# Editing a minibinder against a Defence against restriction A protein

The target is Defence against restriction A C-terminal domain-containing protein.

Target sequence: MEWNYYDTMITVSGDCPVERGMVPPEKKNGRSKPGIEYDLVYNQPYEYTQEELLFQTYVRHKEIPESELAERGDEIRERFFSKPMPCLRASMLPKKYGWGLHFNAEGKVALIPRESEEYDRLTAGGEDELRILAAMRNNREKKA

Starting binder: NGPEANRRAFLELKQQAPGMSEAELRSRLRAIMRAAYLADPLEPFNEAEFEEIFEEVLQMLLQQ

The predicted pose of the binder on its target:
């Protein structure tokens, strides 16, 4: 199954509650999925495809030991991708925390804060071959 | 049943979703996803985590 986006901007959801990029809140006992996603992509822009990010987030969220990954990582990955799961249009980063997701020609992702000039430039519609997709809404009922 | 069968059931449901009531989609998706997540021998089943993932996938199908 093809998971990756290319030359694509996932914009914040239409009902995103914040006007700027925010660091996801820390949990008291463990890391949240959006916190892990933020740390991976913010610190290493354009390092991961969507597929790679989904799997790396899963590994860290479940705290899978490195020894287990070395021994049976291929099976773990196969099992992970065999189950229905959400794509990054469903990520809390664009839905709640104000981060656009920009995928380059190699399918690698970077965080783009919604208040930035770069966000405005990418979403202005002047870039050839850049596909614009909104993140999923938090609420399906549209406000007029 | 196995990973391939679970994928096939989900893809069929995804194709049928536009013509289905939300209540029926929710019921059928839950059954398919629950079977897939319970069948993974490498991941202990966690009801609260499953419900969160399930709701996200449901919204993905409703907003496709």
């Amino acid at each position: 199954m093809e998971w990756n986006y290319y030359d694509t901007m996932i914009t914040v959801s239409g009902d995103c509650p914040v006007e700027r990029g925010m660091v996801p809140p820390e949990k008291k006992n463990g890391r949240s999925k959006p916190g892990i996603e933020y740390d991976l992509v913010y610190n290493q822009p354009y390092e991961y495809t969507q597929e790679e990010l989904l799997f790396q987030t899963y590994v860290r969220h479940k705290e899978i030991p490195e020894s287990e990954l070395a021994e049976r990582g291929d099976e773990i990955r196969e099992r992970f991708f065999s189950k229905p799961m959400p794509c990054l249009r469903a990520s809390m980063l664009p839905k709640k925390y104000g981060w656009g997701l920009h995928f380059n020609a190699e399918g690698k992702v970077a965080l783009i804060p919604r208040e930035s000039e770069e966000y405005d430039r990418l979403t202005a519609g002047g870039e050839d071959e850049l596909r614009i997709l909104a993140a999923m809404r938090n609420n399906r009922e549209k406000k007029a | 049943n196995g990973p391939e069968a679970n994928r096939r059931a989900f893809l069929e449901l995804k194709q049928q979703a536009p013509g289905m009531s939300e209540a029926e989609l929710r019921s059928r998706l839950r059954a398919i996803m629950r079977a897939a997540y319970l069948a993974d021998p490498l991941e202990p089943f966690n009801e609260a985590e499953f419900e969160e993932i399930f709701e996200e996938v449901l919204q993905m199908l409703l907003q496709q």

All structures and effects below are computed rather than measured, with each outcome drawn from a comparison of predicted interfaces.

1. The first variant is Ala36→Lys/Ala39→Tyr/Glu43→Phe/Met60→Trp. On the target, Ala36 grazes Lys83 and Pro84, Ala39 grazes Arg79, Glu43 bonds with Tyr58, Lys62 and Lys83, and Met60 rests against Pro86, Cys87 and Met136. Computed binding goes down sharply, and no reliable pose emerges. Losing Glu43's charge may contribute, but the four effects cannot be separated.

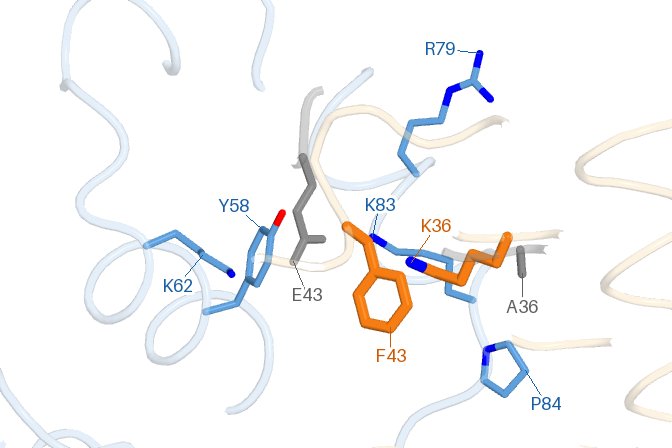
Glu43→Phe and Ala36→Lys laid onto the earlier pose, with old side chains gray, new ones orange, and target Tyr58, Lys62, Arg79, Lys83 and Pro84 blue. These views use one predicted model apiece and draw its polar contacts as dashes; the text follows the consensus of the predictions, so the two can differ.

2. Glu49→Asp shortens a residue in the binder's third helix that forms a salt bridge with target Lys62. The calculation disfavors it. The bridge survives, so the contacts do not explain the decline.

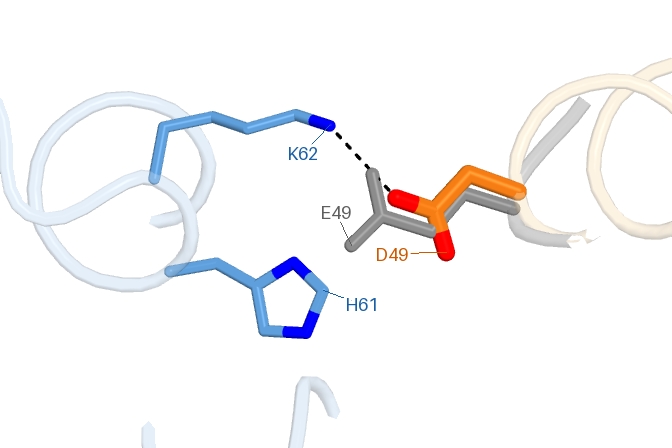
Glu49→Asp beside target His61 and Lys62.

3. Leu42→Asp changes a binder loop residue lying against target Glu75, Ile76 and Arg79. Computed binding goes down. The aspartate pairs with target Arg72 but sits near the negative Glu75, and repulsion plus lost packing probably outweighs the new salt bridge.

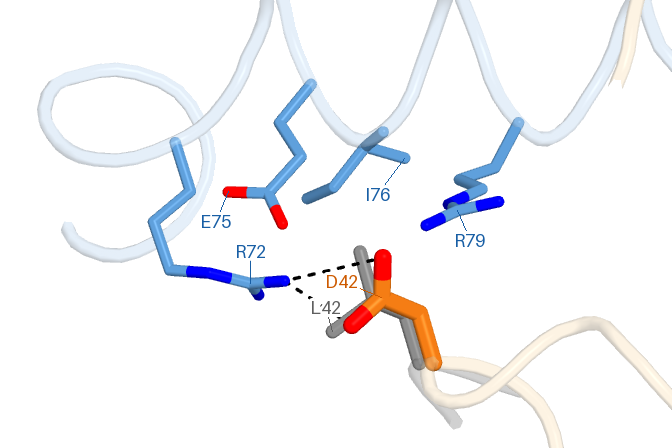
Leu42→Asp with target Arg72, Glu75, Ile76 and Arg79.

4. Next comes Tyr37→Gln/Glu43→Gln/Val57→Leu/Met60→Trp. Tyr37 contacts target Lys83 and Pro84, Val57 meets target Met85 and Pro86, and Glu43 and Met60 have the partners described above. The combination is computed to be highly unfavorable. The binder cannot be placed with confidence, and no single edit can be blamed.

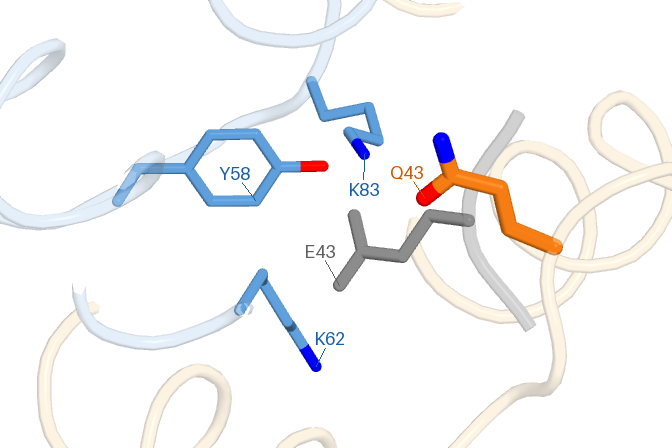
Glu43→Gln laid onto the earlier pose, near target Tyr58, Lys62 and Lys83.

5. Tyr37→Met replaces a ring in the binder's second helix that leans on target Lys83 and hydrogen-bonds to the backbone of Pro84. Computed binding goes down steeply. Methionine still touches Lys83 but cannot supply that bond, a likely cause of the drop. The binder's loop also loses packing against target Ile76 and Tyr58.

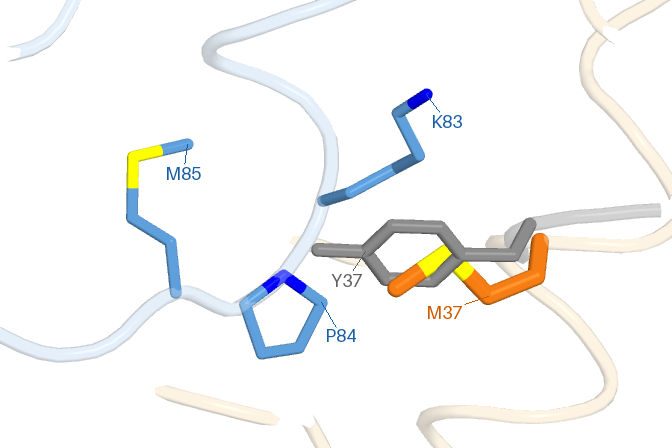
Tyr37→Met with target Lys83, Pro84 and Met85.

6. Arg7→Ile alters a residue in the binder's first helix that touches target Ser82. Computed binding goes up, and this variant becomes the running best. Isoleucine reaches both Ser82 and Lys83, while binder Tyr37 gains packing against target Pro84. The benefit may come from a closer fit or from removing a positive charge near a lysine.

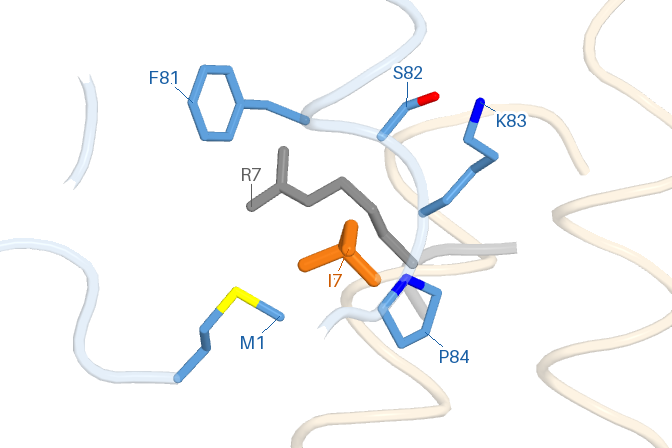
Arg7→Ile near target Met1, Ser82, Lys83 and Pro84.

7. Ile7→Pro swaps out the new isoleucine, which sits against target Ser82 and Lys83. The edit is computed to be unfavorable. Proline only grazes Ser82, and binder Ala36 loses its contact with Lys83. Lacking a backbone amide hydrogen, proline may also disturb the helix.

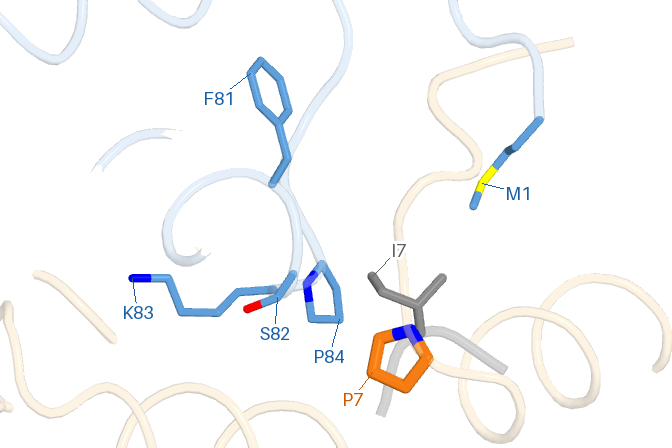
Ile7→Pro near target Met1, Ser82, Lys83 and Pro84.

8. Glu43→Asp shortens the binder loop acid that hydrogen-bonds to target Tyr58 and forms salt bridges with Lys62 and Lys83. The calculation favors it, so it joins Ile7 in the running best. All those bonds persist, though binder Leu42 loses contact with target Arg79. The contacts show no obvious gain; perhaps a shorter chain gives up less freedom to hold the same partners.

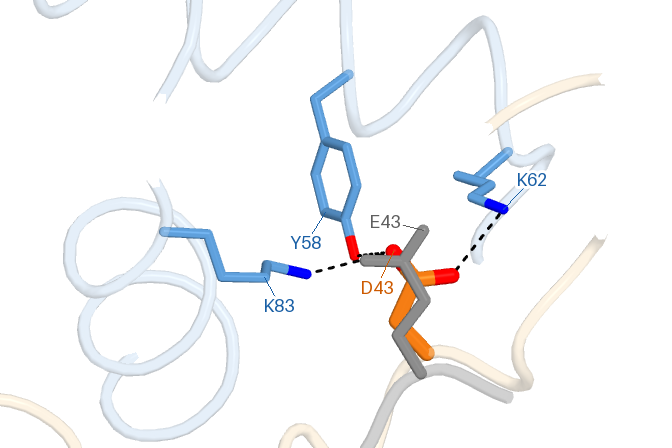
Glu43→Asp among target Tyr58, Lys62 and Lys83.

9. Met33→Tyr puts a ring where the binder's second helix meets target Pro84. Computed binding goes down by a wide margin. Tyr33 hydrogen-bonds to the Pro84 backbone, but binder Tyr37 loses its own bond there, and the loop loses contacts with target Ile76 and Arg79. The new ring seems to displace a better arrangement.

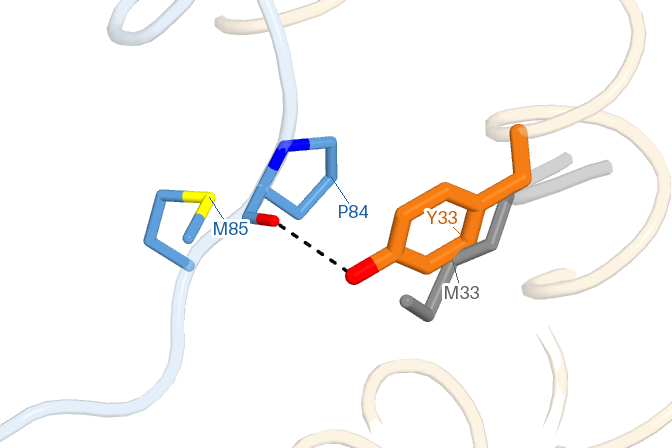
Met33→Tyr beside target Pro84 and Met85.

10. Ile7→Asn introduces a small polar group where isoleucine now touches target Met1, Ser82 and Lys83. Computed binding is essentially unchanged, and Ile7 stays. Asparagine merely brushes Ser82, which suggests that the earlier gain here owes more to removing arginine than to isoleucine's packing.

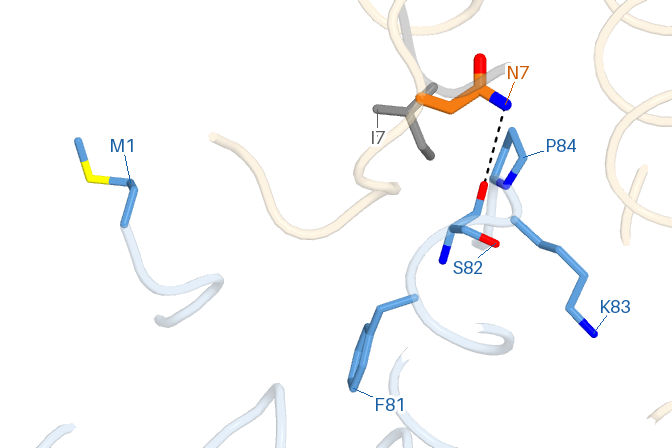
Ile7→Asn near target Met1, Ser82, Lys83 and Pro84.

11. Ala36→Asp adds an acid to the binder's second helix, where alanine lies against target Lys83. The calculation strongly disfavors it. Aspartate meets target Pro84 without forming a salt bridge to the lysine, and binder Ile7 comes away from target Ser82 and Lys83. There may be too little room for a larger, charged group.

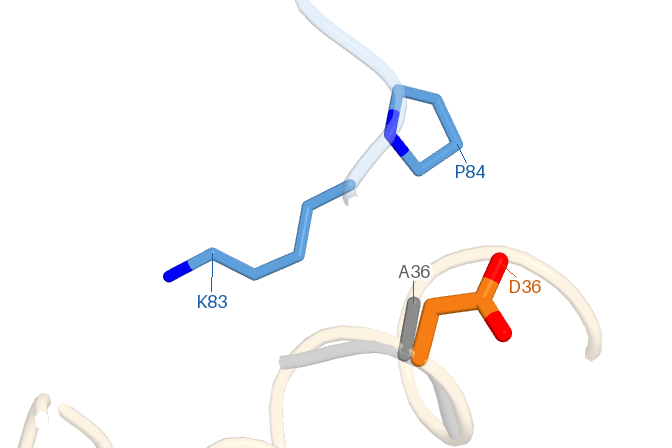
Ala36→Asp with target Lys83 and Pro84.

12. Met33→Trp exchanges the methionine on target Pro84 for the largest side chain. It is computed to be very unfavorable, with no dependable pose to inspect. As with tyrosine, a rigid ring probably fits poorly where a flexible chain can adapt.

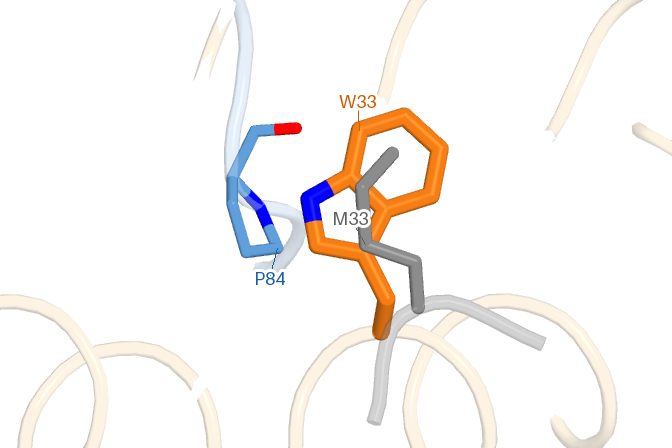
Met33→Trp laid onto the earlier pose, beside target Pro84.

13. Leu42→Arg places a positive charge in the binder's loop, where leucine now contacts target Arg72, Glu75 and Ile76. Computed binding goes down heavily. The arginine leaves those partners and lies against target Arg79, which likely repels it. Both charges tried here fare worse than leucine, suggesting that this mixed-charge patch prefers nonpolar packing.

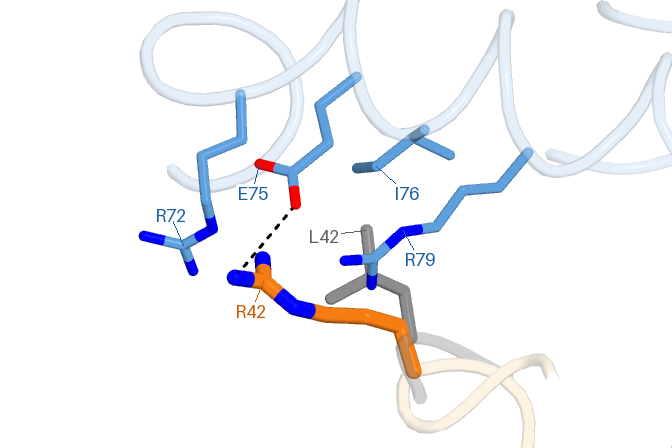
Leu42→Arg with target Arg72, Glu75, Ile76 and Arg79.

14. Met33→Asp makes the binder residue on target Pro84 short and acidic. This is strongly disfavored by the calculation. Aspartate scarcely reaches the proline; binder Leu29 and Ile32 pack there instead, and contacts with target Arg140 are lost. Together with the two aromatic variants, this points to a need for a flexible, medium-sized hydrophobic chain.

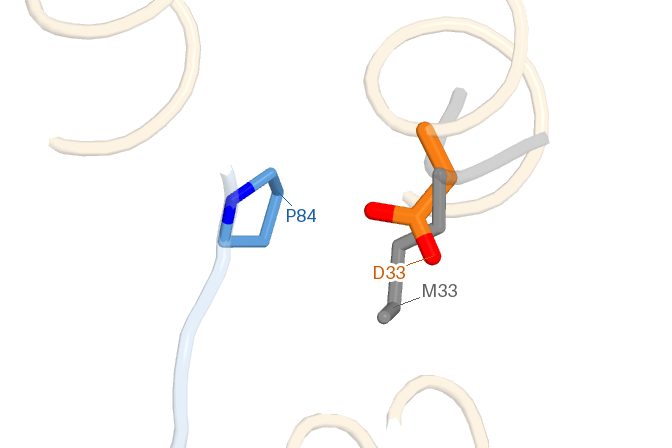
Met33→Asp beside target Pro84.

15. Pro41→Asp replaces a binder loop proline that rests on target Arg79. Computed binding goes down a long way. The pose shifts, and the aspartate finds no stable partner on the target. Proline's constrained backbone may be what holds this loop in shape.

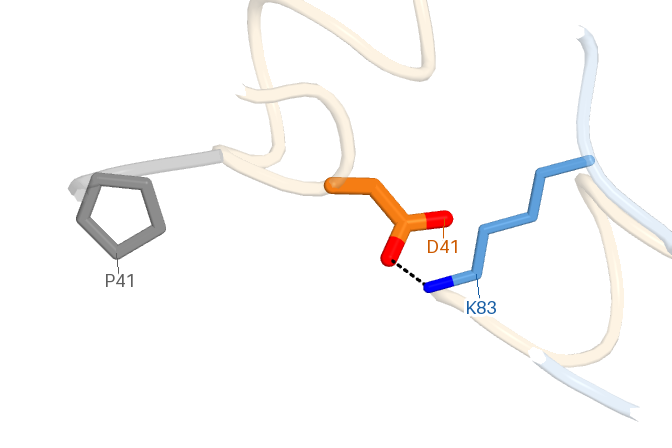
Pro41→Asp with target Lys83, the old binder laid onto the new pose.

16. Ala36→Gln puts a longer, neutral chain at the binder's contact with target Lys83. It is computed to be unfavorable. Like aspartate, glutamine moves to target Pro84, and binder Ile7 loses target Ser82 and Lys83. Size therefore seems to matter here, with charge perhaps adding to aspartate's larger penalty.

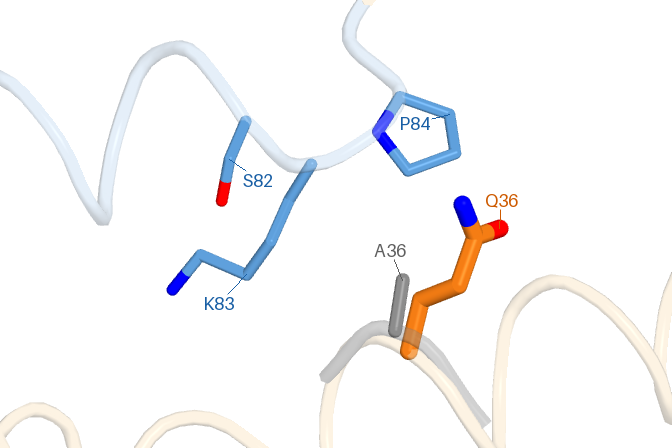
Ala36→Gln with target Ser82, Lys83 and Pro84.

17. Gln63→Glu adds a charge at the end of the binder's third helix, where glutamine touches target Met136, Arg137 and Arg140 and hydrogen-bonds to the Arg137 backbone. Computed binding holds about level, and the running best is unchanged. Glutamate keeps Met136 and forms a salt bridge with target Arg89, while binder Gln59 takes over the backbone bond. It looks like an even trade.

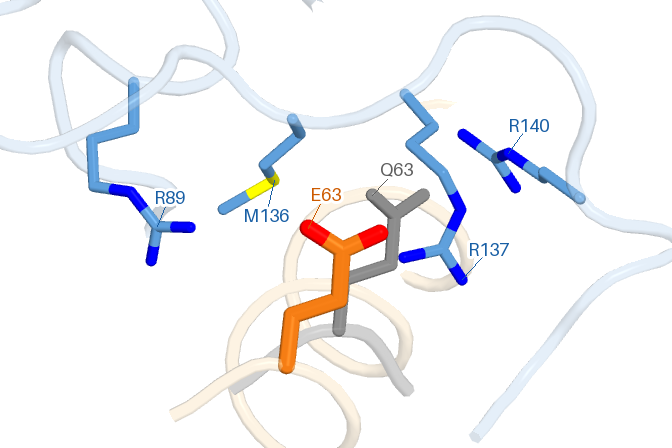
Gln63→Glu among target Arg89, Met136, Arg137 and Arg140.

18. This variant combines Asn6→His/Phe10→Tyr/Leu42→Phe/Gln63→Glu. In the binder's first helix, Asn6 grazes target Ser82 and Phe10 rests on target Pro84; Leu42 meets target Arg72, Glu75 and Ile76, and Gln63 has the contacts just described. Computed binding goes up, and all four edits enter the running best. His6 and Tyr10 keep the old contacts, Phe42 adds target Arg79 to leucine's set, and Glu63 pairs with target Arg89. The backbone of binder Ala39 gains a hydrogen bond to Arg79, while binder Asp43 loses its bond to target Tyr58. Broader packing by Phe42 is a plausible contributor, but it is never tested alone.

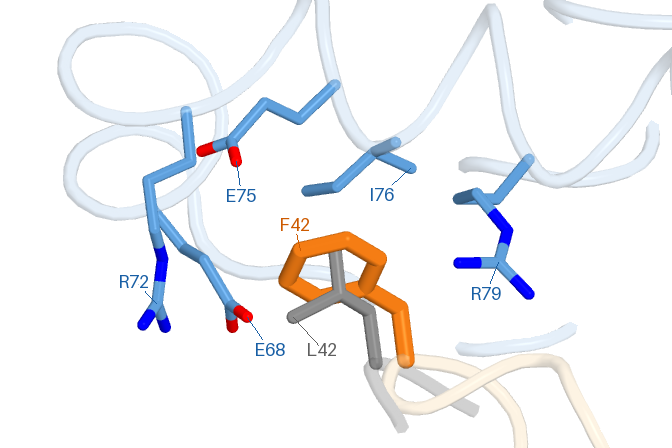
Leu42→Phe with target Glu68, Arg72, Glu75, Ile76 and Arg79.

19. Asp40→Lys reverses the charge of a binder loop residue that touches target Arg79 and forms a salt bridge with Lys83. The calculation disfavors it heavily. The bridge disappears and the lysine sits against Arg79, so attraction has probably turned into repulsion.

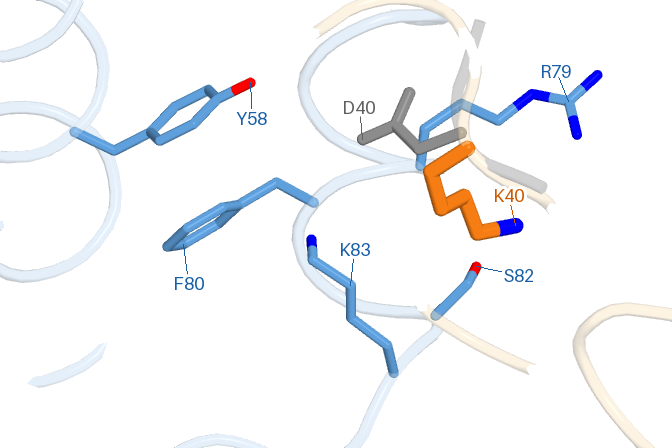
Asp40→Lys near target Tyr58, Arg79 and Lys83.

The best design overall is variant 18, carrying Asn6→His/Arg7→Ile/Phe10→Tyr/Leu42→Phe/Glu43→Asp/Gln63→Glu. Its computed binding is far above that of the starting binder, and its interface is predicted with confidence.

Final binder: NGPEAHIRAYLELKQQAPGMSEAELRSRLRAIMRAAYLADPFDPFNEAEFEEIFEEVLQMLLEQ

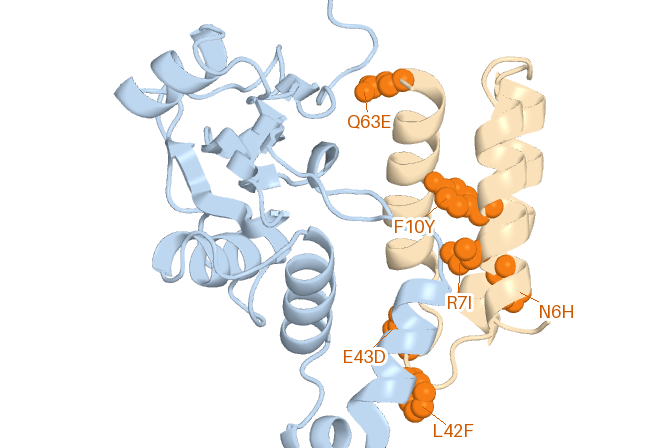
The final complex, with the target pale blue, the binder pale orange and side chains that differ from the start as orange spheres.

The predictions favor a binder that fits closely around target Lys83 and Pro84. In the binder's second helix, that means a flexible hydrophobic Met33, a small Ala36 and a Tyr37 that hydrogen-bonds to the target backbone. In its loop, they favor acids at 40 and 43 facing the target's lysines, with aspartate preferred at 43, along with proline at 41 and a nonpolar leucine or phenylalanine at 42. Binder position 7 accepts isoleucine or asparagine, and 49 does better with glutamate than aspartate. Binder Val57 and Met60 cover target Pro86, though neither is edited alone.

The calculation disfavors rings or an acid at binder position 33, larger residues at 36, loss of the hydrogen bond at 37, a positive charge at 40, aspartate at 41, either charge at 42, and arginine or proline at 7. Against this target, a new salt bridge or hydrogen bond is not predicted to help when it costs the fit around it.